Designing a minibinder against a Vibrio SMI1/KNR4 family protein

The site on this SMI1/KNR4 family protein from Vibrio mixes aromatic rings with acidic side chains. A binder must cover greasy surface while accommodating charged groups that are costly to take out of water. The candidate here is a helical minibinder of 72 residues.

Target sequence: MDFESSLLDIHHLYGNQLSDELIEFFTAYAGSELSELEIELTVNYYGNITQQESLEKICSSREVIEIHQYLGFLEDYVVHFEISKDFVEAQHLYPVALSYDSLYLISLSGVHSGKVYHADNGDFGIGVVCNSLEDFKKLVGLL

Starting binder: MSKEEFEEKIEKLFEELEKILEDPDGTKEEALAVIDKIAKLLHTLPKEERRKVVRDEVHPRVVEPYIRKFYQ

A model of the two together, with the target as the first chain:
Amino acid sequence: MDFESSLLDIHHLYGNQLSDELIEFFTAYAGSELSELEIELTVNYYGNITQQESLEKICSSREVIEIHQYLGFLEDYVVHFEISKDFVEAQHLYPVALSYDSLYLISLSGVHSGKVYHADNGDFGIGVVCNSLEDFKKLVGLL
Amino acid sequence: MSKEEFEEKIEKLFEELEKILEDPDGTKEEALAVIDKIAKLLHTLPKEERRKVVRDEVHPRVVEPYIRKFYQ
Repeated sequence: MDFESSLLDIHHLYGNQLSDELIEFFTAYAGSELSELEIELTVNYYGNITQQESLEKICSSREVIEIHQYLGFLEDYVVHFEISKDFVEAQHLYPVALSYDSLYLISLSGVHSGKVYHADNGDFGIGVVCNSLEDFKKLVGLL
Repeated sequence: MSKEEFEEKIEKLFEELEKILEDPDGTKEEALAVIDKIAKLLHTLPKEERRKVVRDEVHPRVVEPYIRKFYQ
């Protein structure tokens, strides 16, 4: 797939809200496979803390576009049950990474801009992983 | 709760959700209430078992149909 065409499609979804930093990250790493890693994370799922989550891949342009279609469910669920104040205020989420059961999302705007979240695909838990894309790159070994 | 009790309870919830999502008059509020019961029941499982149910059942029976009804 042509990378320039894929970036145009992402711009249609997110408009001008993609920061230069995120565009550079996407350009450098989109679709990269990260040897399966168990990463120690501290997240809140319904007031619980879950440690160690898997991370397998930086989202490709196709995966960003496909995952975007499903974020409406996640937003509806979190808002409906007021599960996390931090996540509810995080507007315009961008999927940066995934595994078979997890999504990693960065907030593009608002008071929580730049925060990276982990979302569990099945029990709908969500929590903050780190506070910036730079911190996320360090966490997954993409320095 | 026994494995058989869990499987019976969650299957009933999946079926209840399916009826709401197939009903033209089914609402987000109705669907999300059942989805919350599914999520709470899943939290009774060890994490590794939850992951299997998520992969095999939740995405195709909860997330995809929900998006199809309310966002497509």

All structures and binding outcomes here come from computer prediction, not measurement. Each step edits the parent, meaning the best design so far, and is compared with it. Edited residues are the binder's, and the residues they contact are the target's.

Q: Leu32, in the binder's second helix, lies against target Asp76, Tyr77 and His80, while Glu48, in the third, has no steady partner. What does Leu32Arg + Glu48Lys do?

A: It scores below the parent and is dropped. No reliable binding arrangement emerges, possibly because arginine's charged tip suits the aromatic patch less well than leucine.

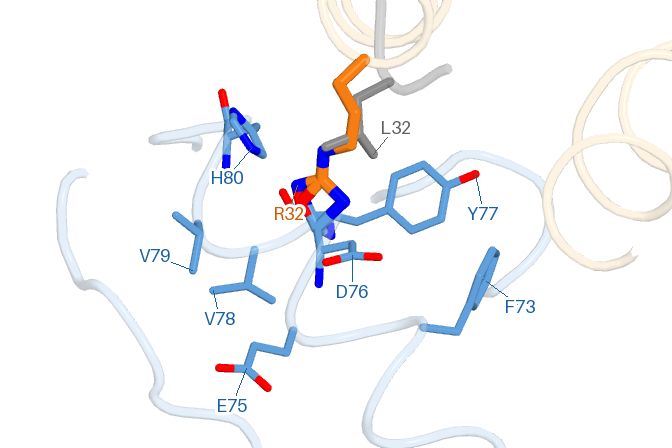
Leu32Arg near target Asp76, Tyr77 and His80, with the old side chain gray, the new one orange and target residues blue. Here and below, any dashes link polar atoms that lie close in one sampled model; the description keeps to bonds found in a majority of the models.

Q: In the second helix, Ala39 grazes Tyr46, Tyr77, Asp123 and Phe124, and Leu42 grazes Gly122. How does Ala39Ser + Leu42Phe fare?

A: It is predicted to diminish binding sharply, leaving the placement uncertain. Serine may bury an unpaired hydroxyl, or phenylalanine may crowd the target's loop.

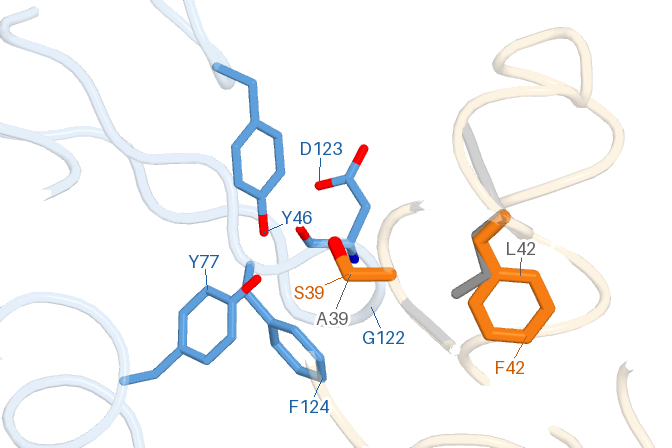
Ala39Ser + Leu42Phe near target Tyr77, Gly122, Asp123 and Phe124.

Q: In the third helix, Arg51 rests on Tyr100 and forms a salt bridge with Asp101, while Val62 brushes Phe124. What follows from Arg51Tyr + Val62Gln?

A: The variant scores far below the parent and has no dependable fit. Tyrosine cannot replace the charge pairing with Asp101, although glutamine may also contribute.

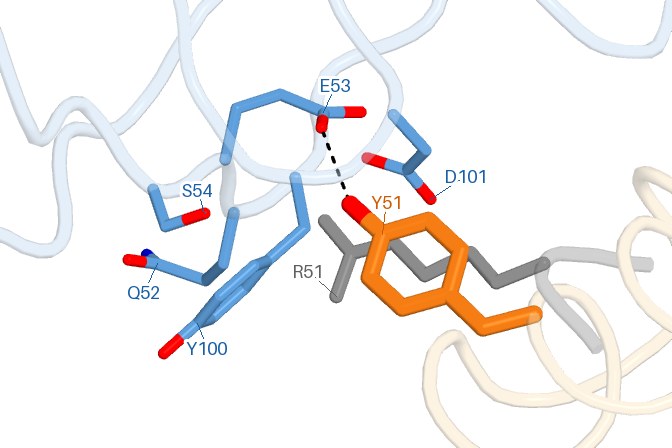
Arg51Tyr near target Tyr100 and Asp101.

Q: Asp36 hydrogen-bonds to Tyr77 and touches Phe81, His43 touches Tyr46 and hydrogen-bonds to Asp123, and Val63 meets Tyr70 and Phe124. What about Asp36His + His43Arg + Val63Lys?

A: It outperforms the parent in silico and replaces it. His36 keeps both contacts, Arg43 lies against Asp123, and Lys63 stretches over Phe73 and Phe124 to hydrogen-bond with Asn121. Added positive charge plausibly suits this acidic surface, but no edit is isolated.

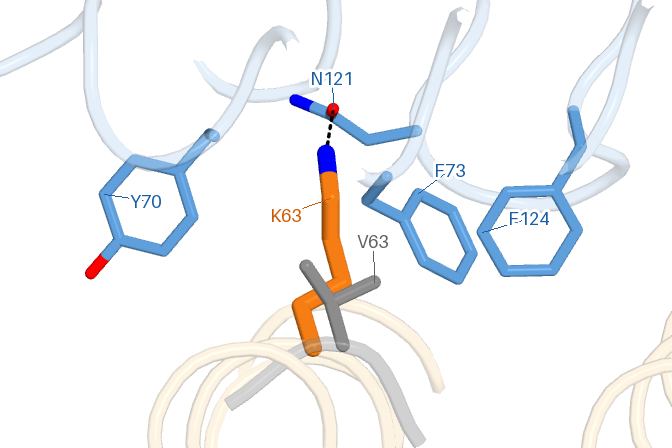
Val63Lys with target Tyr70, Phe73, Asn121 and Phe124.

Q: Arg43 touches Asp123, Arg51 bonds to Ser54 and Asp101, and His59 has no steady contact. What does Arg43Glu + Arg51Tyr + His59Asn bring?

A: It is predicted to be severely damaging, with no trustworthy complex. Two arginines facing aspartates are gone, and Glu43 would probably repel Asp123.

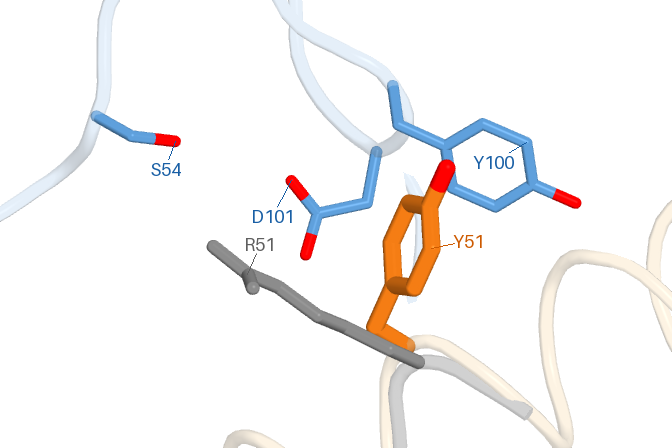
Arg51Tyr near target Ser54, Tyr100 and Asp101.

Q: Arg43 meets Asp123, Lys47 bonds to Glu53 and the Gln52 backbone, and Lys63 reaches Phe73, Phe124 and Asn121. How does Arg43Val + Lys47Leu + Lys63Met compare?

A: It underperforms badly in silico, and its position is unresolved. The hydrophobic replacements remove three positive charges and cannot supply the lysines' polar bonds, a likely cause.

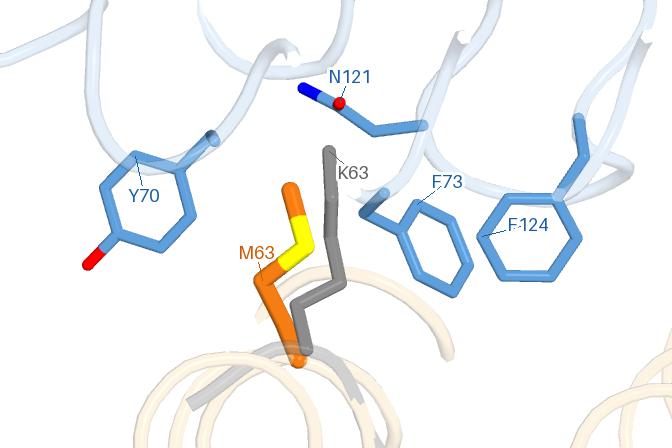
Lys63Met near target Phe73, Asn121 and Phe124.

Q: Val58 touches Phe124, His59 has no steady partner, and Tyr71, near the binder's end, hydrogen-bonds to Asp76 and the Gly72 backbone. What happens with Val58Phe + His59Ser + Tyr71Arg?

A: The edits are predicted to be tolerated, scoring about level with the parent, which stays. Phe58 adds Phe73 and Arg71 forms a salt bridge with Asp76, but the backbone bond goes, as do binder contacts from Arg51 to Ser54 and Lys63 to Phe124. Gains and losses may cancel.

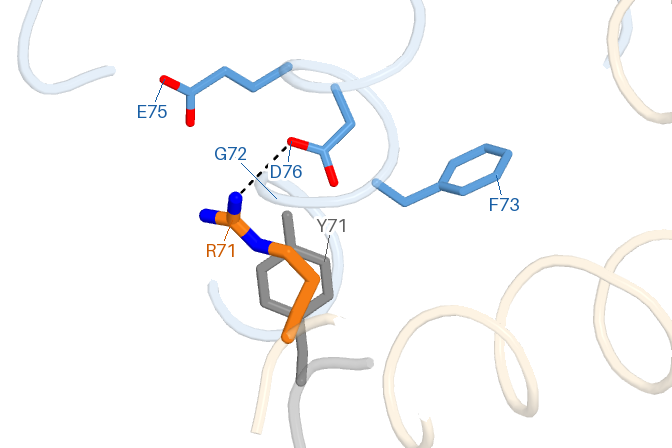
Tyr71Arg with target Gly72 and Asp76.

Q: Lys28 pairs with Asp76, Ile35 nestles against Phe73, Tyr77 and Phe124, and Glu64 skims Tyr70. What comes of Lys28Asp + Ile35Val + Glu64Asp?

A: It scores far below the parent, without a convincing docked structure. Asp28 would turn attraction into repulsion, and valine may underfill the aromatic cluster.

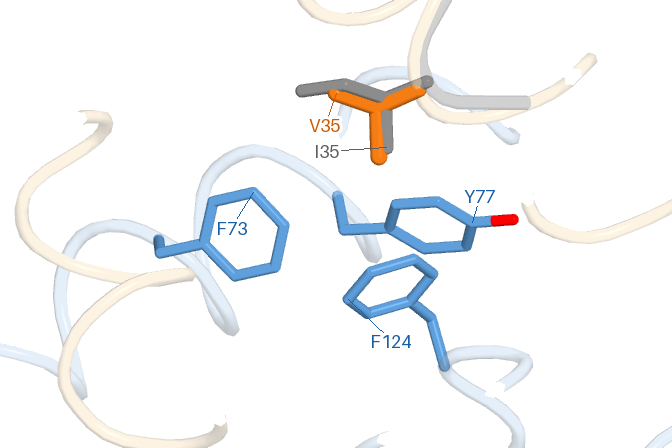
Ile35Val near target Phe73, Tyr77 and Phe124.

Q: Leu32 covers Asp76, Tyr77 and His80, Arg43 touches Asp123, and Lys47 engages Gln52 and Glu53. What is the effect of Leu32Asn + Arg43Met + Lys47Arg?

A: Predicted binding falls steeply, and no clear arrangement results. Lys47Arg preserves charge, so the likelier causes are lost hydrophobic cover at 32 and a lost polar partner for Asp123.

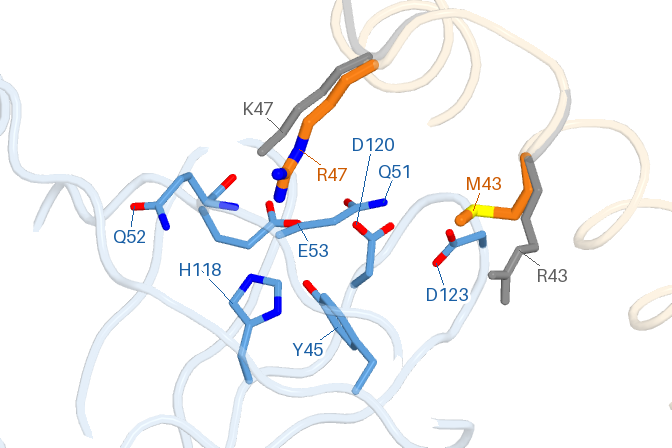
Arg43Met + Lys47Arg near target Gln52, Glu53 and Asp123.

Q: Glu48 has no steady contact, and Tyr71 bonds to Gly72 and Asp76. How does Glu48Lys + Tyr71His do?

A: It is predicted to boost binding and becomes the parent. His71 still touches Gly72 and hydrogen-bonds to Asp76. Binder Ile67 gains Gly72, while Arg51 and Arg55 lose Ser54 and Tyr100 respectively. Lys48 finds no partner but may help through overall charge. Its presence here also suggests that Leu32Arg was the liability in the first step.

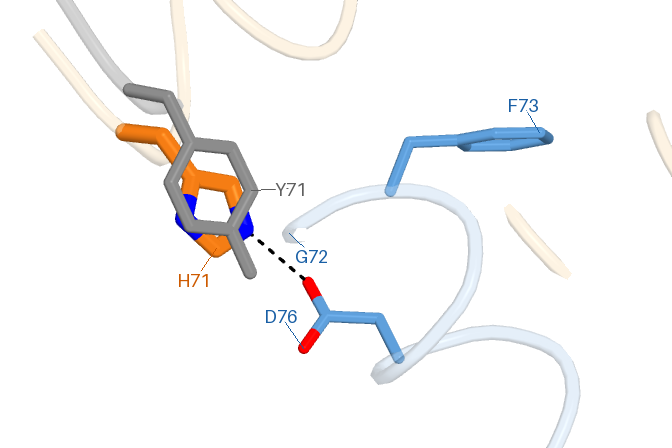
Tyr71His with target Gly72, Phe73 and Asp76.

Q: Glu29 rests on His80, and Val58 on Phe124. Where does Glu29Met + Val58Leu land?

A: It lands far below the parent in silico. Both new residues keep those partners, and only binder Arg43's contact with Tyr46 disappears. The contacts do not explain so large a drop.

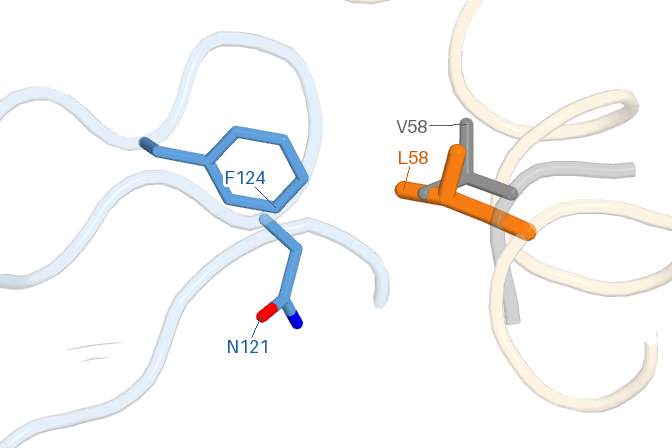
Val58Leu with target Asn121 and Phe124.

Q: Arg50 forms salt bridges with Asp120 and Asp123, while Tyr66 lies on Phe73 and hydrogen-bonds to Asp76. What does Arg50Trp + Tyr66Ser do?

A: It is predicted to be very damaging, and the binder cannot be placed reliably. Tryptophan offers the aspartates no charge, and serine is probably too short for tyrosine's roles.

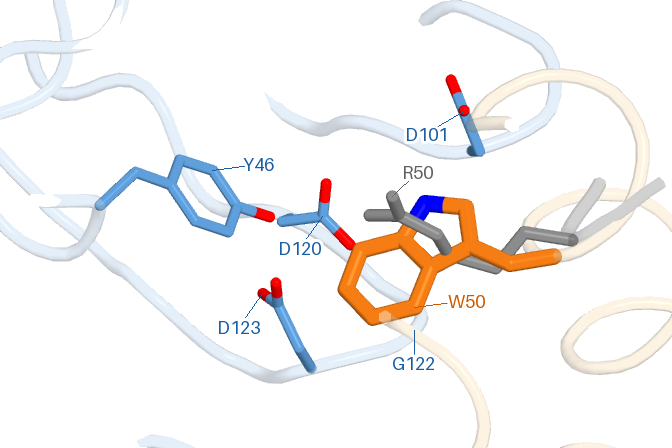
Arg50Trp near target Asp120 and Asp123.

Q: Ala39 sits against Asp123 and Phe124, Tyr66 touches Phe73, and both Tyr66 and His71 hydrogen-bond to Asp76. How about Ala39Phe + Tyr66Phe + His71Glu?

A: It scores far below the parent. Phe39 adds Tyr77 and Gly122, but both hydrogen bonds to Asp76 vanish, and Glu71 brings negative charge beside it. That mismatch, perhaps with crowding at 39, likely outweighs the extra packing.

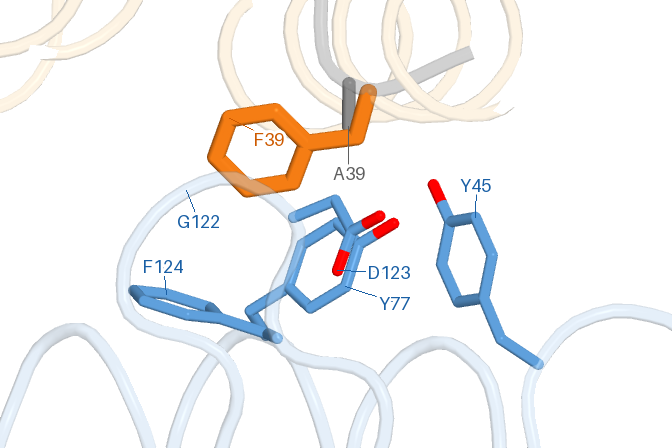
Ala39Phe with target Tyr77, Gly122, Asp123 and Phe124.

Q: His36 hydrogen-bonds to Tyr77 and touches Phe81, Arg43 now spans Tyr45, Tyr46 and Asp123, and His71 bonds to Asp76. What results from His36Val + Arg43Asp + His71Arg?

A: The variant underperforms heavily in silico. Val36 keeps the packing without the hydrogen bond, and Asp43 abandons all three partners, only grazing Ile49. Arg71's salt bridges with Glu75 and Asp76 apparently cannot compensate.

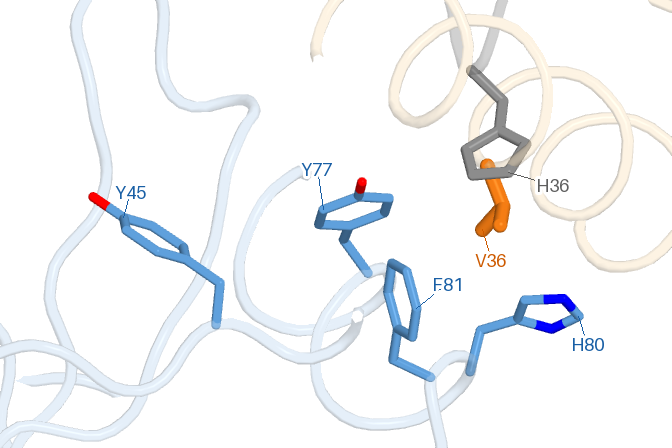
His36Val with target Tyr77 and Phe81.

Q: Ile35 contacts Phe73, Tyr77 and Phe124, Arg50 pairs with Asp120 and Asp123, and His71 bonds to Asp76. How does Ile35Thr + Arg50Ser + His71Arg score?

A: It scores below the parent. Thr35 retains its neighbors and Arg71 bridges Glu75 and Asp76, but Ser50 has no steady contact. The missing salt bridges at 50 and a more polar residue among the rings are plausible costs.

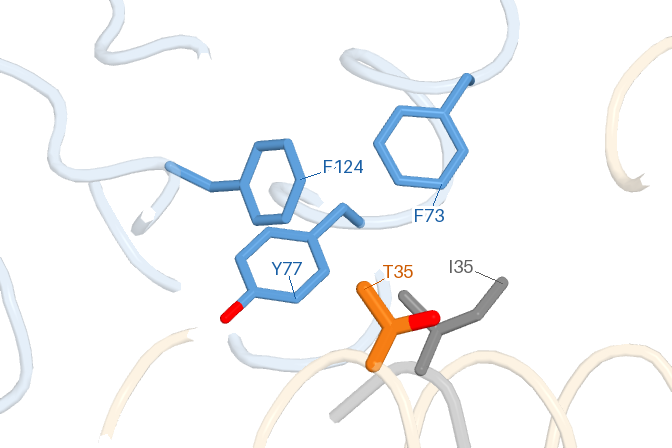
Ile35Thr with target Phe73, Tyr77 and Phe124.

Q: Lys12, in the first helix, and Pro60, in the third, lack steady contacts, while Arg43 meets Tyr45, Tyr46 and Asp123. What follows from Lys12Ala + Arg43His + Pro60Ser?

A: The set is predicted to be advantageous and is carried forward. His43 keeps both tyrosines and hydrogen-bonds to Asp123, and binder His36 and Lys40 gain Tyr46. Ala12 and Ser60 stay off the target, though removing proline may regularize the helix. The credit cannot be divided.

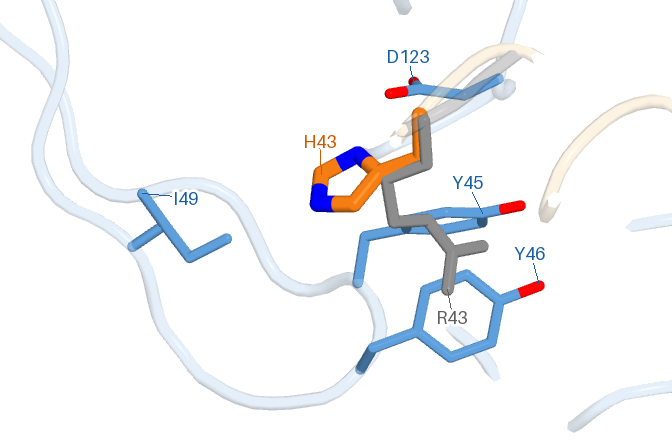
Arg43His with target Tyr45, Tyr46 and Asp123.

Q: Ile35 touches Phe73 and Tyr77, and Lys63 crosses Phe73 and Phe124 to bond with Asn121. What does Ile35Trp + Lys63Leu do?

A: It is predicted to diminish binding greatly. Trp35 adds Gly122, while Leu63 meets Tyr70 and Phe73 but loses Phe124 and Asn121. Binder Ala39 and Leu42 also lose contacts, suggesting that tryptophan wedges the surfaces apart.

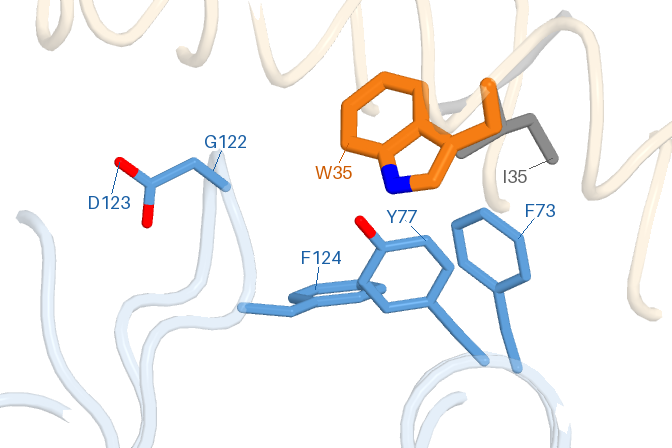
Ile35Trp with target Phe73, Tyr77 and Gly122.

The best design comes from the sixteenth step and scores far above the start, with a confidently predicted interface. It carries Lys12Ala + Asp36His + Glu48Lys + Pro60Ser + Val63Lys + Tyr71His, with position 43 back at histidine.

Final binder: MSKEEFEEKIEALFEELEKILEDPDGTKEEALAVIHKIAKLLHTLPKKERRKVVRDEVHSRVKEPYIRKFHQ

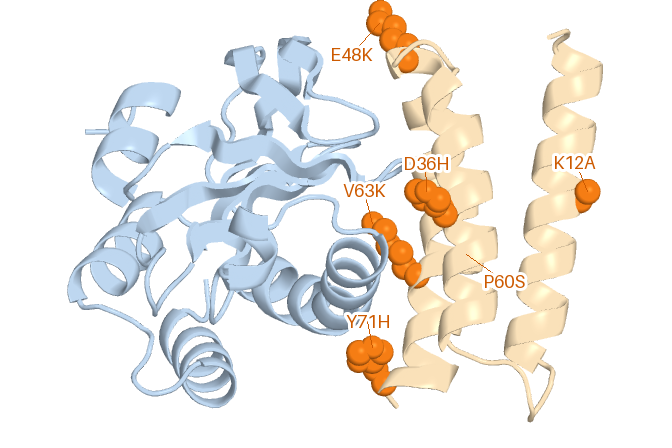
The final complex, with the target pale blue, the binder pale orange and side chains that differ from the start as orange spheres.

Although every step bundles edits, the predictions favor a consistent pattern. The target's aromatic patch around Phe73, Tyr77 and Phe124 suits medium hydrophobic residues at binder positions 32 and 35, a small one at 39, and a lysine at 63 that reaches Asn121. Binder His36 supplies a hydrogen bond to Tyr77.

The target's acids call for positive charges or hydrogen-bond donors: Lys28, Tyr66 and His71 for Asp76, histidine or arginine at 43 and Arg50 for Asp123, Lys47 for Glu53, and Arg51 for Asp101. The predictions argue against acidic residues facing these groups, hydrophobic replacements for their partners, polar residues at 32, and bulky rings at 35 or 39.